# Nanobody changes at a helix and strand of an acyl-CoA thioesterase

A tyrosine on a β-strand, next to a helix rich in alanine and other aliphatic residues, marks the site studied here on an acyl-CoA thioesterase from Pseudomonadota. The binder is a nanobody (VHH). Every structure and binding outcome is computed, not measured.

Target sequence: MPADTNAYGDIFGGWLVSLMDAAAGLIAARRAKGRAVTVAMDGMQFLHPVKVGDEVSVYGEITRVGRTSMTIQVEAWRRLRESEDTCKVTEAVFTFVAIDENGRPRPVGG

Starting binder: QVQLQESGGGLVQAGGSLRLSCAASGSSLSNANVGWYRQAPGKQREFVAISLRGATIYAGSVKGRFTISRDNAKNTVYLQMNSLEPEDTAVYYCNVEEGSTEYWGQGTQVTVSA

Here is the predicted structure of the unmutated complex.
């Protein structure tokens, strides 16, 4: 059910979470030089709504690299289309695990 | 085949600004993930900014200083770099991901002097 996404927000929240996950995934895959998958999303905070027409920017930063895992702090910000003002609308911590071609965890390496 | 040509690099003093351009040919950018990466001497290539349709993604180290944008009519992606610091010195590469295929430009040198 589409309504079952409410642990991460409503339908707009689901779209935003999907975007944040995609952003963190690109960051993780680049760091791991290969495939990486999301294993956790923690501390998800929906601070402000996103409206049709708003520009959305996502900021991501790896804060920890373990043997197979990467922790990424992610924020989403909106710019109101009627003004220059921006505000943070969502933040969360994502955990990714590097995987091999069989889908098994592998060292992030370097 | 997609071809990417970066331009706009150069030498700039700390605190200054540069605007990088990446012109694409051979394919439309309108449905592609486009981005900028950089590689400093002796370091690994690192993520800087990516434009997804409808949103933008930035490395935390460039938050508030760099802005990625695109002009689909000119088939060009831009990186506006403000408040440049010596640590931003690197070769900047344009990247386009279309489907499962990834394309890279030749890079443009950015040097930020103290």
């Amino acid at each position: 059910m589409p309504a079952d996404t409410n642990a991460y927000g409503d339908i707009f929240g689901g779209w935003l979470v999907s975007l944040m996950d995609a952003a963190a995934g690109l960051i993780a895959a680049r760091r791991a030089k290969g495939r990486a998958v999301t294993v956790a999303m923690d501390g998800m905070q929906f601070l402000h709504p996103v409206k049709v027409g708003d520009e959305v920017s996502v900021y991501g930063e790896i804060t920890r690299v373990g043997r197979t895992s990467m922790t990424i702090q992610v924020e989403a910000w909106r710019r109101l289309r009627e003004s220059e003002d921006t505000c943070k609308v969502t933040e969360a911590v994502f955990t990714f695990v590097a995987i091999d071609e069989n889908g098994r965890p592998r060292p992030v390496g370097g | 085949q997609v071809q990417l040509q970066e331009s706009g690099g150069g030498l700039v003093q700390a605190g200054g600004s540069l605007r990088l351009s990446c012109a694409a040919s051979g394919s439309s950018l309108s449905n592609a993930n486009v981005g900028w990466y950089r590689q400093a001497p002796g370091k690994q290539r690192e993520f800087v900014a990516i434009s997804l349709r409808g949103a933008t993604i930035y490395a935390g180290s460039v938050k508030g200083r760099f802005t990625i944008s695109r002009d689909n009519a000119k088939n060009t992606v831009y990186l506006q770099m403000n408040s440049l610091e010596p640590e931003d010195t690197a070769v900047y590469y344009c990247n386009v991901e279309e489907g499962s295929t990834e394309y890279w430009g030749q890079g443009t040198q950015v040097t930020v002097s103290a």

Numbering is sequential along each chain and follows no antibody scheme. In the starting model, CDR2 pairs with the target strand: binder Thr56 makes backbone hydrogen bonds to target Val56 and Val58, and binder Tyr58 to target Val58 and Gly60. Binder Ala55, Ile57, Ile50 and Phe47 meet the target helix at Leu19, Ala23, Leu26 and Ile27, respectively. Each candidate is built from, and compared with, the best binder so far, called the working design.

## A55L+I57L+Y58L

The predicted effect of A55L+I57L+Y58L on binding is negative. The original residues rest against target Leu19, Val56, Ala23 and Tyr59, so helix and strand contacts are altered together. The candidate cannot be placed reliably on the target, and no single leucine can be blamed.

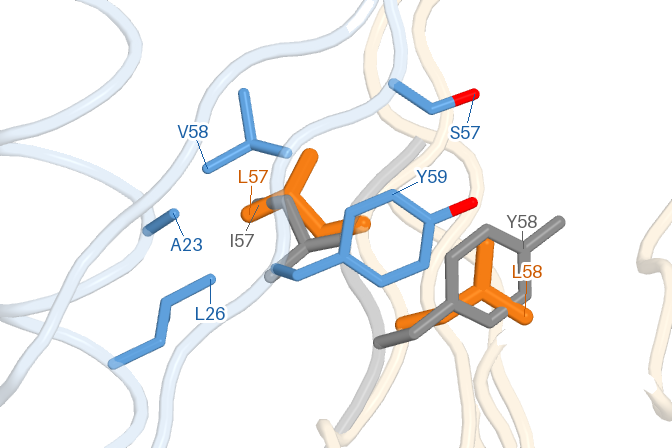
Binder Y58L and I57L near target Ala23, Val58 and Tyr59, with old side chains gray, new ones orange and target residues blue. The close-ups each come from a single predicted structure, whose polar contacts are dashed; the text counts only contacts that most of the models share.

## T56S

The T56S variant is predicted to bind more strongly than the working design. Serine keeps the backbone bonds to target Val56 and Val58 but loses threonine's hydrogen bond to target Ser57. The contacts do not explain the gain, though shedding a methyl group may let the paired strands settle more easily. T56S is carried forward.

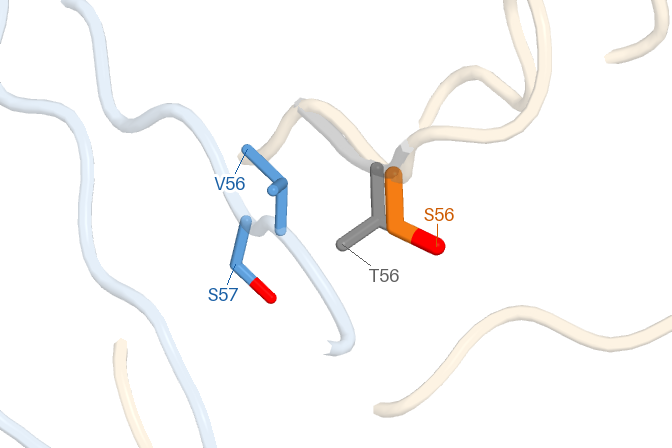
Binder T56S beside target Val56 and Ser57.

## L29I+R53P+I57L

With L29I+R53P+I57L, the binder is predicted to hold the target more loosely. Proline removes the glancing contacts of binder Arg53 with target Trp15, Ser18 and Ala22, and may constrain CDR2. Binder Leu57 still meets target Ala23 and Val58, while binder position 29 has no lasting contact either way.

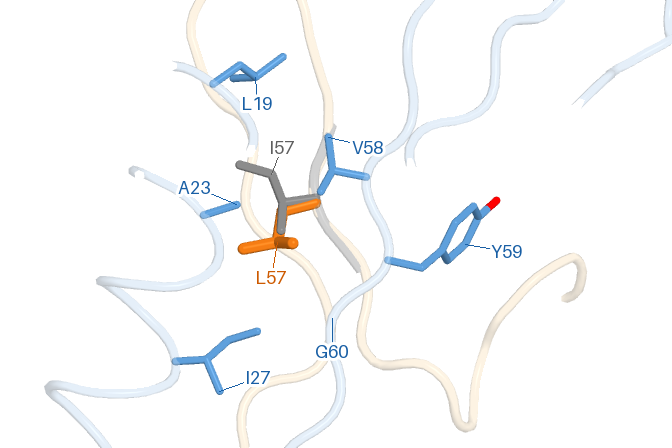
Binder I57L among target Leu19, Ala23, Ile27 and Val58.

## I57L

The computed effect of I57L alone is negative. Both isomers lie against target Ala23 and Val58, between helix and strand. Since the partners are unchanged, the inference is that β-branched isoleucine fits better in this version of CDR2.

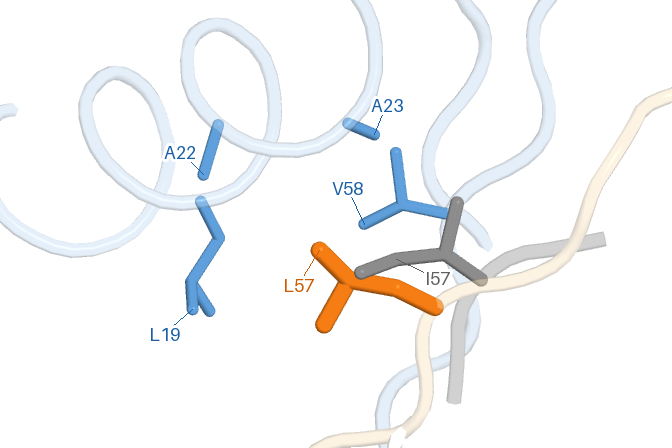
Binder I57L with target Leu19, Ala22, Ala23 and Val58.

## N33P+A59H

The N33P+A59H variant is expected to bind more strongly than the working design. Binder Ala59 only grazes target Tyr59 and Gly60, whereas the larger histidine leans on target Glu61. Binder Arg53 also gains a hydrogen bond to target Ser18. Binder position 33 stays off the interface, although proline may stiffen CDR1. The contributions cannot be separated, and both changes are kept.

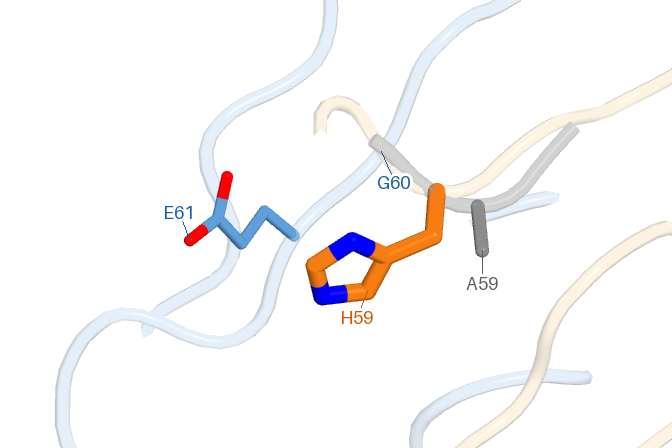
Binder A59H beside target Gly60 and Glu61.

## E97N+S100G+T101Q

With E97N+S100G+T101Q, the binder is predicted to bind about as before. Binder Glu97 loses its salt bridge to target Arg30, and the other two CDR3 positions have no persistent contact before or after. The bridge appears dispensable, unless the accompanying changes offset its loss. The working design stays unchanged.

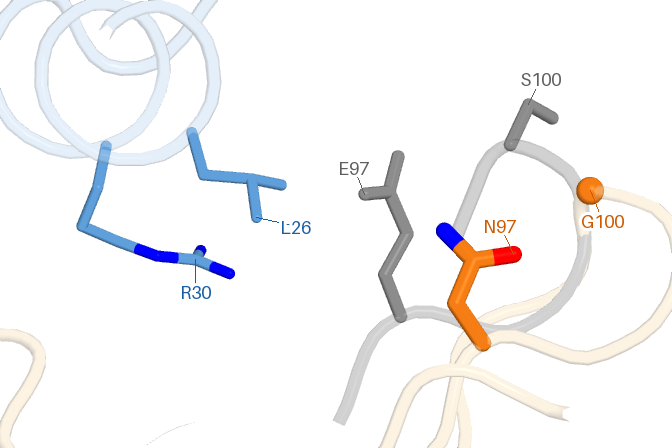
Binder E97N and S100G with target Leu26 and Arg30.

## L29I+I57L+E97N

The modelled effect of L29I+I57L+E97N is negative. The bridge to target Arg30 disappears again, binder Leu57 retains target Ala23 and Val58, and binder Ile29 remains off the interface. I57L is a plausible cause, given its earlier result alone.

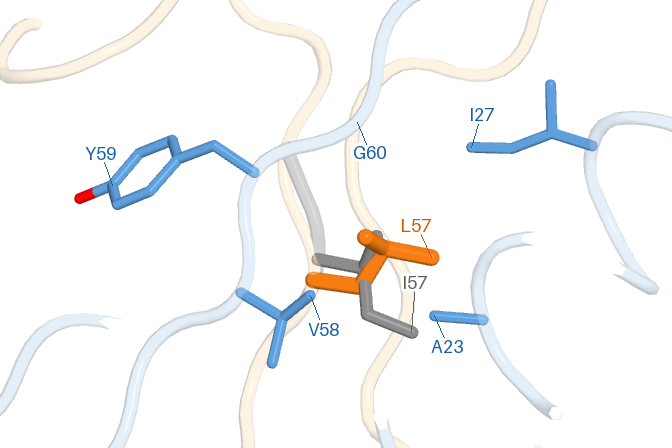
Binder I57L near target Ala23, Ile27, Val58 and Tyr59.

## L29I+I57L

The L29I+I57L variant is expected to bind more weakly than the working design. Binder Glu97 is retained here, so replacing it is not needed for a decline. Binder Leu57 adds target Ile27 to its partners and binder Leu52 reaches target Ala23, a reminder that extra contacts need not mean a better fit.

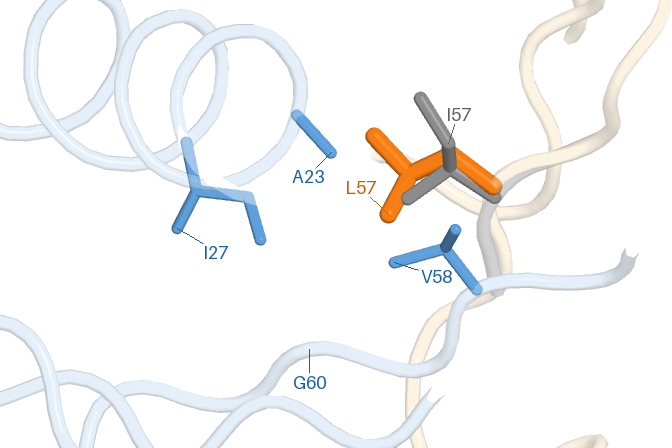
Binder I57L with target Ala23, Ile27, Val58 and Gly60.

## P33T+R53D+E97Y

Once P33T+R53D+E97Y is introduced, predicted binding loosens. Aspartate, much shorter than arginine and opposite in charge, loses the hydrogen bond to target Ser18. Tyrosine merely brushes target Arg30, where glutamate forms a salt bridge. Binder position 33 still makes no stable contact, so any effect there is probably indirect.

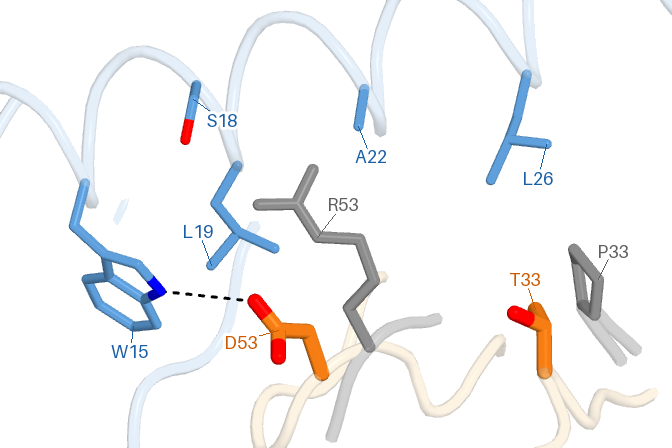
Binder R53D and P33T with target Trp15, Ser18, Leu19 and Leu26.

## Y58W+N95S

The predicted effect of Y58W+N95S is negative. Tryptophan preserves the strand pairing and the contact with target Tyr59, but serine gives up the hydrogen bond from binder Asn95 to target Arg30. Either that loss or the bulkier ring could be responsible.

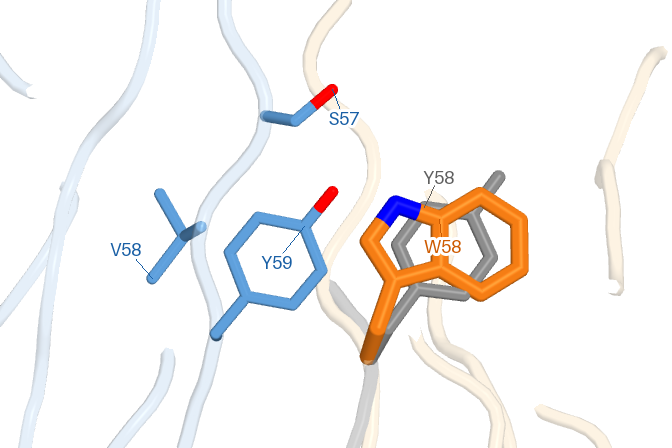
Binder Y58W against target Ser57, Val58 and Tyr59.

## R53S+S56Q+I57S

The R53S+S56Q+I57S variant is expected to bind far more weakly than the working design. The replaced residues supply a hydrogen bond to target Ser18, backbone pairing with target Val58, and nonpolar cover for target Ala23 and Val58. A small polar serine probably suits that last patch poorly, but no dependable complex emerges to show it.

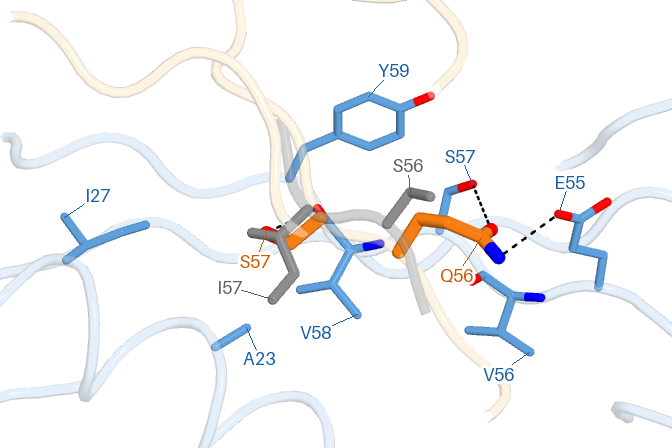
Binder S56Q and I57S near target Ala23, Ile27 and strand residues Glu55 to Tyr59.

## L52I+R53G+E97N

With L52I+R53G+E97N, the modelled binder holds the target more loosely. The three positions lose their respective contacts with target Ala22, Ser18 and Arg30, all on the helix. Because E97N is tolerated in an earlier combination, the CDR2 changes are the likelier cause.

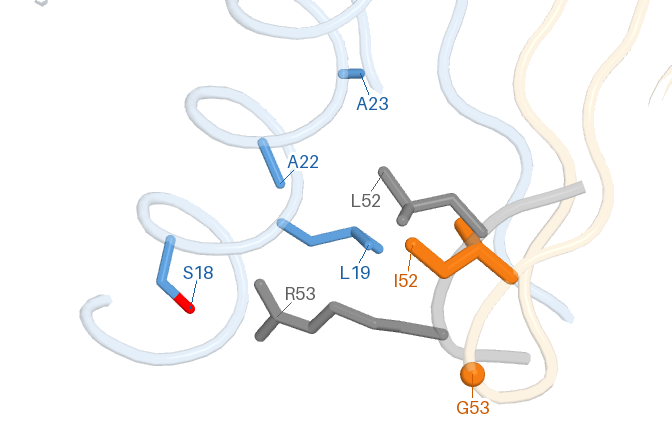
Binder R53G and L52I facing target Ser18, Leu19, Ala22 and Ala23.

## I50N+Y58I+H59N

The computed effect of I50N+Y58I+H59N is positive. Binder Asn50 still touches target Leu26, and binder Ile58 keeps both the backbone bonds and the packing against target Tyr59. Binder Asn59 only skims target Gly60 and Glu61, so histidine's closer contact seems unnecessary, while binder Ser56 now rests on target Ser57. These small shifts do not clearly explain the gain. All three changes enter the working design.

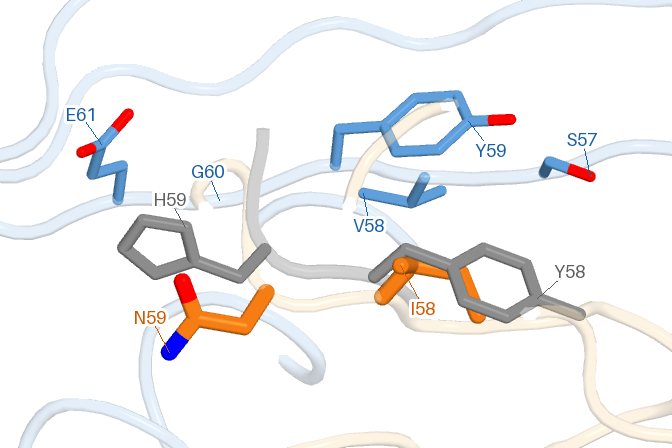
Binder Y58I and H59N along the target strand from Ser57 to Glu61.

## N50W+S56D

The N50W+S56D variant is predicted to bind much more weakly than the working design, and its position on the target is uncertain. Tryptophan may be too large beside target Leu26, where isoleucine and asparagine both fit. Aspartate, charged and a poor strand former, may upset pairing with target Val56 and Val58.

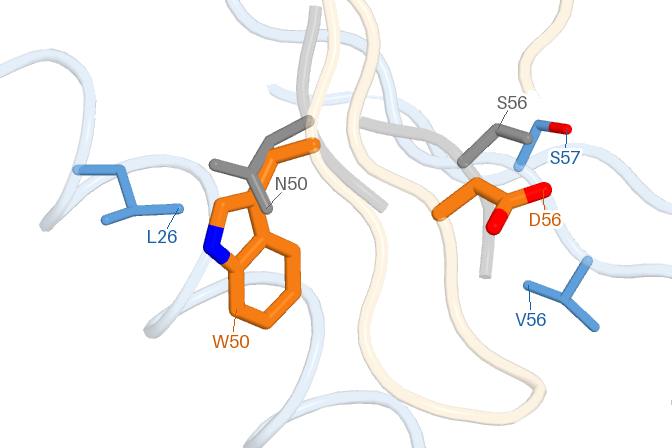
Binder S56D and N50W with target Leu26, Val56 and Ser57.

## I58Q

With I58Q alone, the binder is predicted to bind far more loosely. Glutamine retains the backbone bonds to target Val58 and Gly60 and still meets target Tyr59. The difference probably lies in chemistry: a flexible polar amide covers an aromatic ring less favorably than isoleucine or tyrosine does.

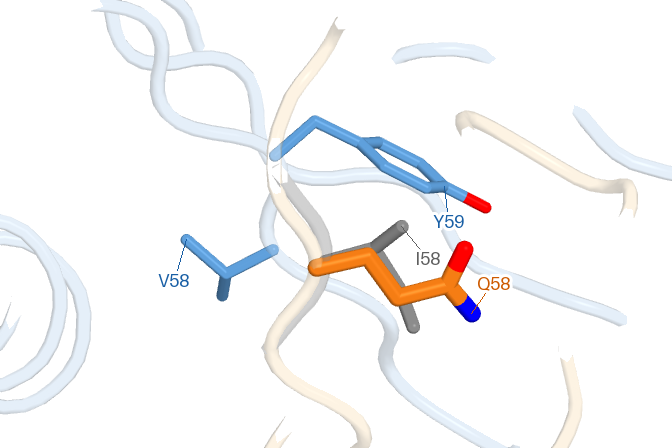
Binder I58Q beside target Val58 and Tyr59.

## R53I+S56A

The predicted effect of R53I+S56A is strongly negative. Isoleucine loses arginine's hydrogen bond to target Ser18 and its contact with target Leu19. Alanine keeps the backbone pairing but no longer touches target Ser57. Binder Ile57 also shifts from target Val58 to Leu19, suggesting that the two changes together reseat CDR2.

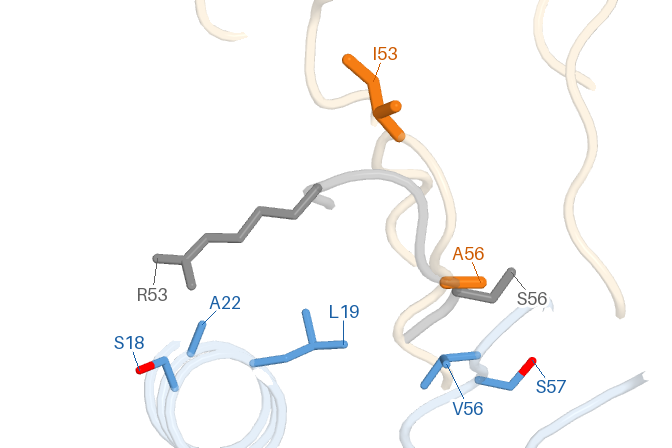
Binder S56A and R53I near target Ser18, Leu19, Val56 and Ser57.

## I57L+I58Y

The I57L+I58Y variant is expected to bind more strongly than the working design. Binder Leu57 reaches target Ala22 as well as Ala23 and Val58. The restored binder Tyr58 keeps the strand pairing and covers target Tyr59 and Ser57, the latter released by binder Ser56. Binder Phe47 gains target Leu26. Leucine's earlier disadvantage thus seems to depend on its neighbors, perhaps binder positions 50 and 59, although tyrosine could instead be outweighing a remaining cost. Both changes are kept.

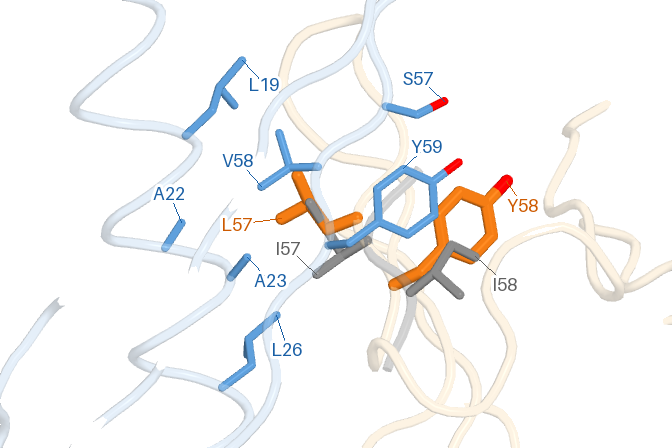
Binder I58Y and I57L among target Ala22, Ala23, Ser57, Val58 and Tyr59.

## N33P+I50N+T56S+I57L+A59N

The last candidate, carrying these net changes, is the best overall. It is predicted to bind far better than the starting binder, with a confidently modelled interface.

Final binder: QVQLQESGGGLVQAGGSLRLSCAASGSSLSNAPVGWYRQAPGKQREFVANSLRGASLYNGSVKGRFTISRDNAKNTVYLQMNSLEPEDTAVYYCNVEEGSTEYWGQGTQVTVSA

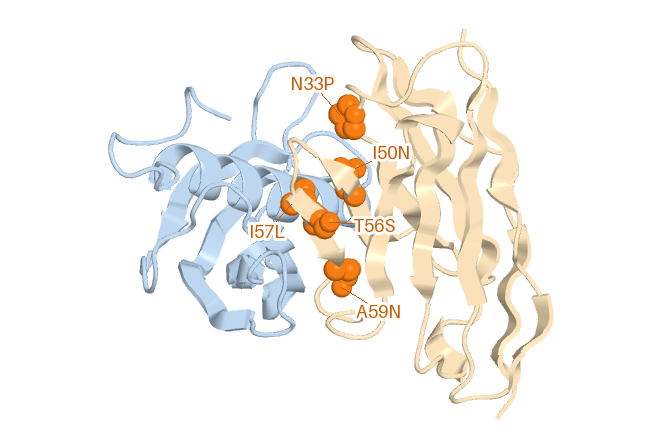
The final complex, with the target pale blue, the binder pale orange and side chains that differ from the start as orange spheres.

## What the target wants from a binder

The predictions favor a CDR2 that pairs with the target strand while covering the adjacent helix. Binder positions 56 and 58 supply backbone bonds, extended by binder Gly60. Serine is preferred to threonine at binder position 56, and position 58 suits tyrosine or isoleucine against target Tyr59. Between them, binder position 57 calls for an aliphatic side chain on target Ala23 and Val58: isoleucine in most settings tested, leucine in the final one.

Along the helix, the models favor binder Arg53 reaching target Ser18 and Leu19, and a medium-sized residue at binder position 50 beside target Leu26. The final model also has binder Phe47 on target Leu26 and Ile27, binder Tyr37, Glu102 and Trp104 around target Arg30, and binder Lys63 bridging to target Glu75, although none of these is varied.

The predictions argue most directly against glutamine at binder position 58. On the weaker evidence of combined changes, they also disfavor replacing binder Arg53, or placing tryptophan at binder position 50, serine at 57, or aspartate, glutamine or alanine at 56.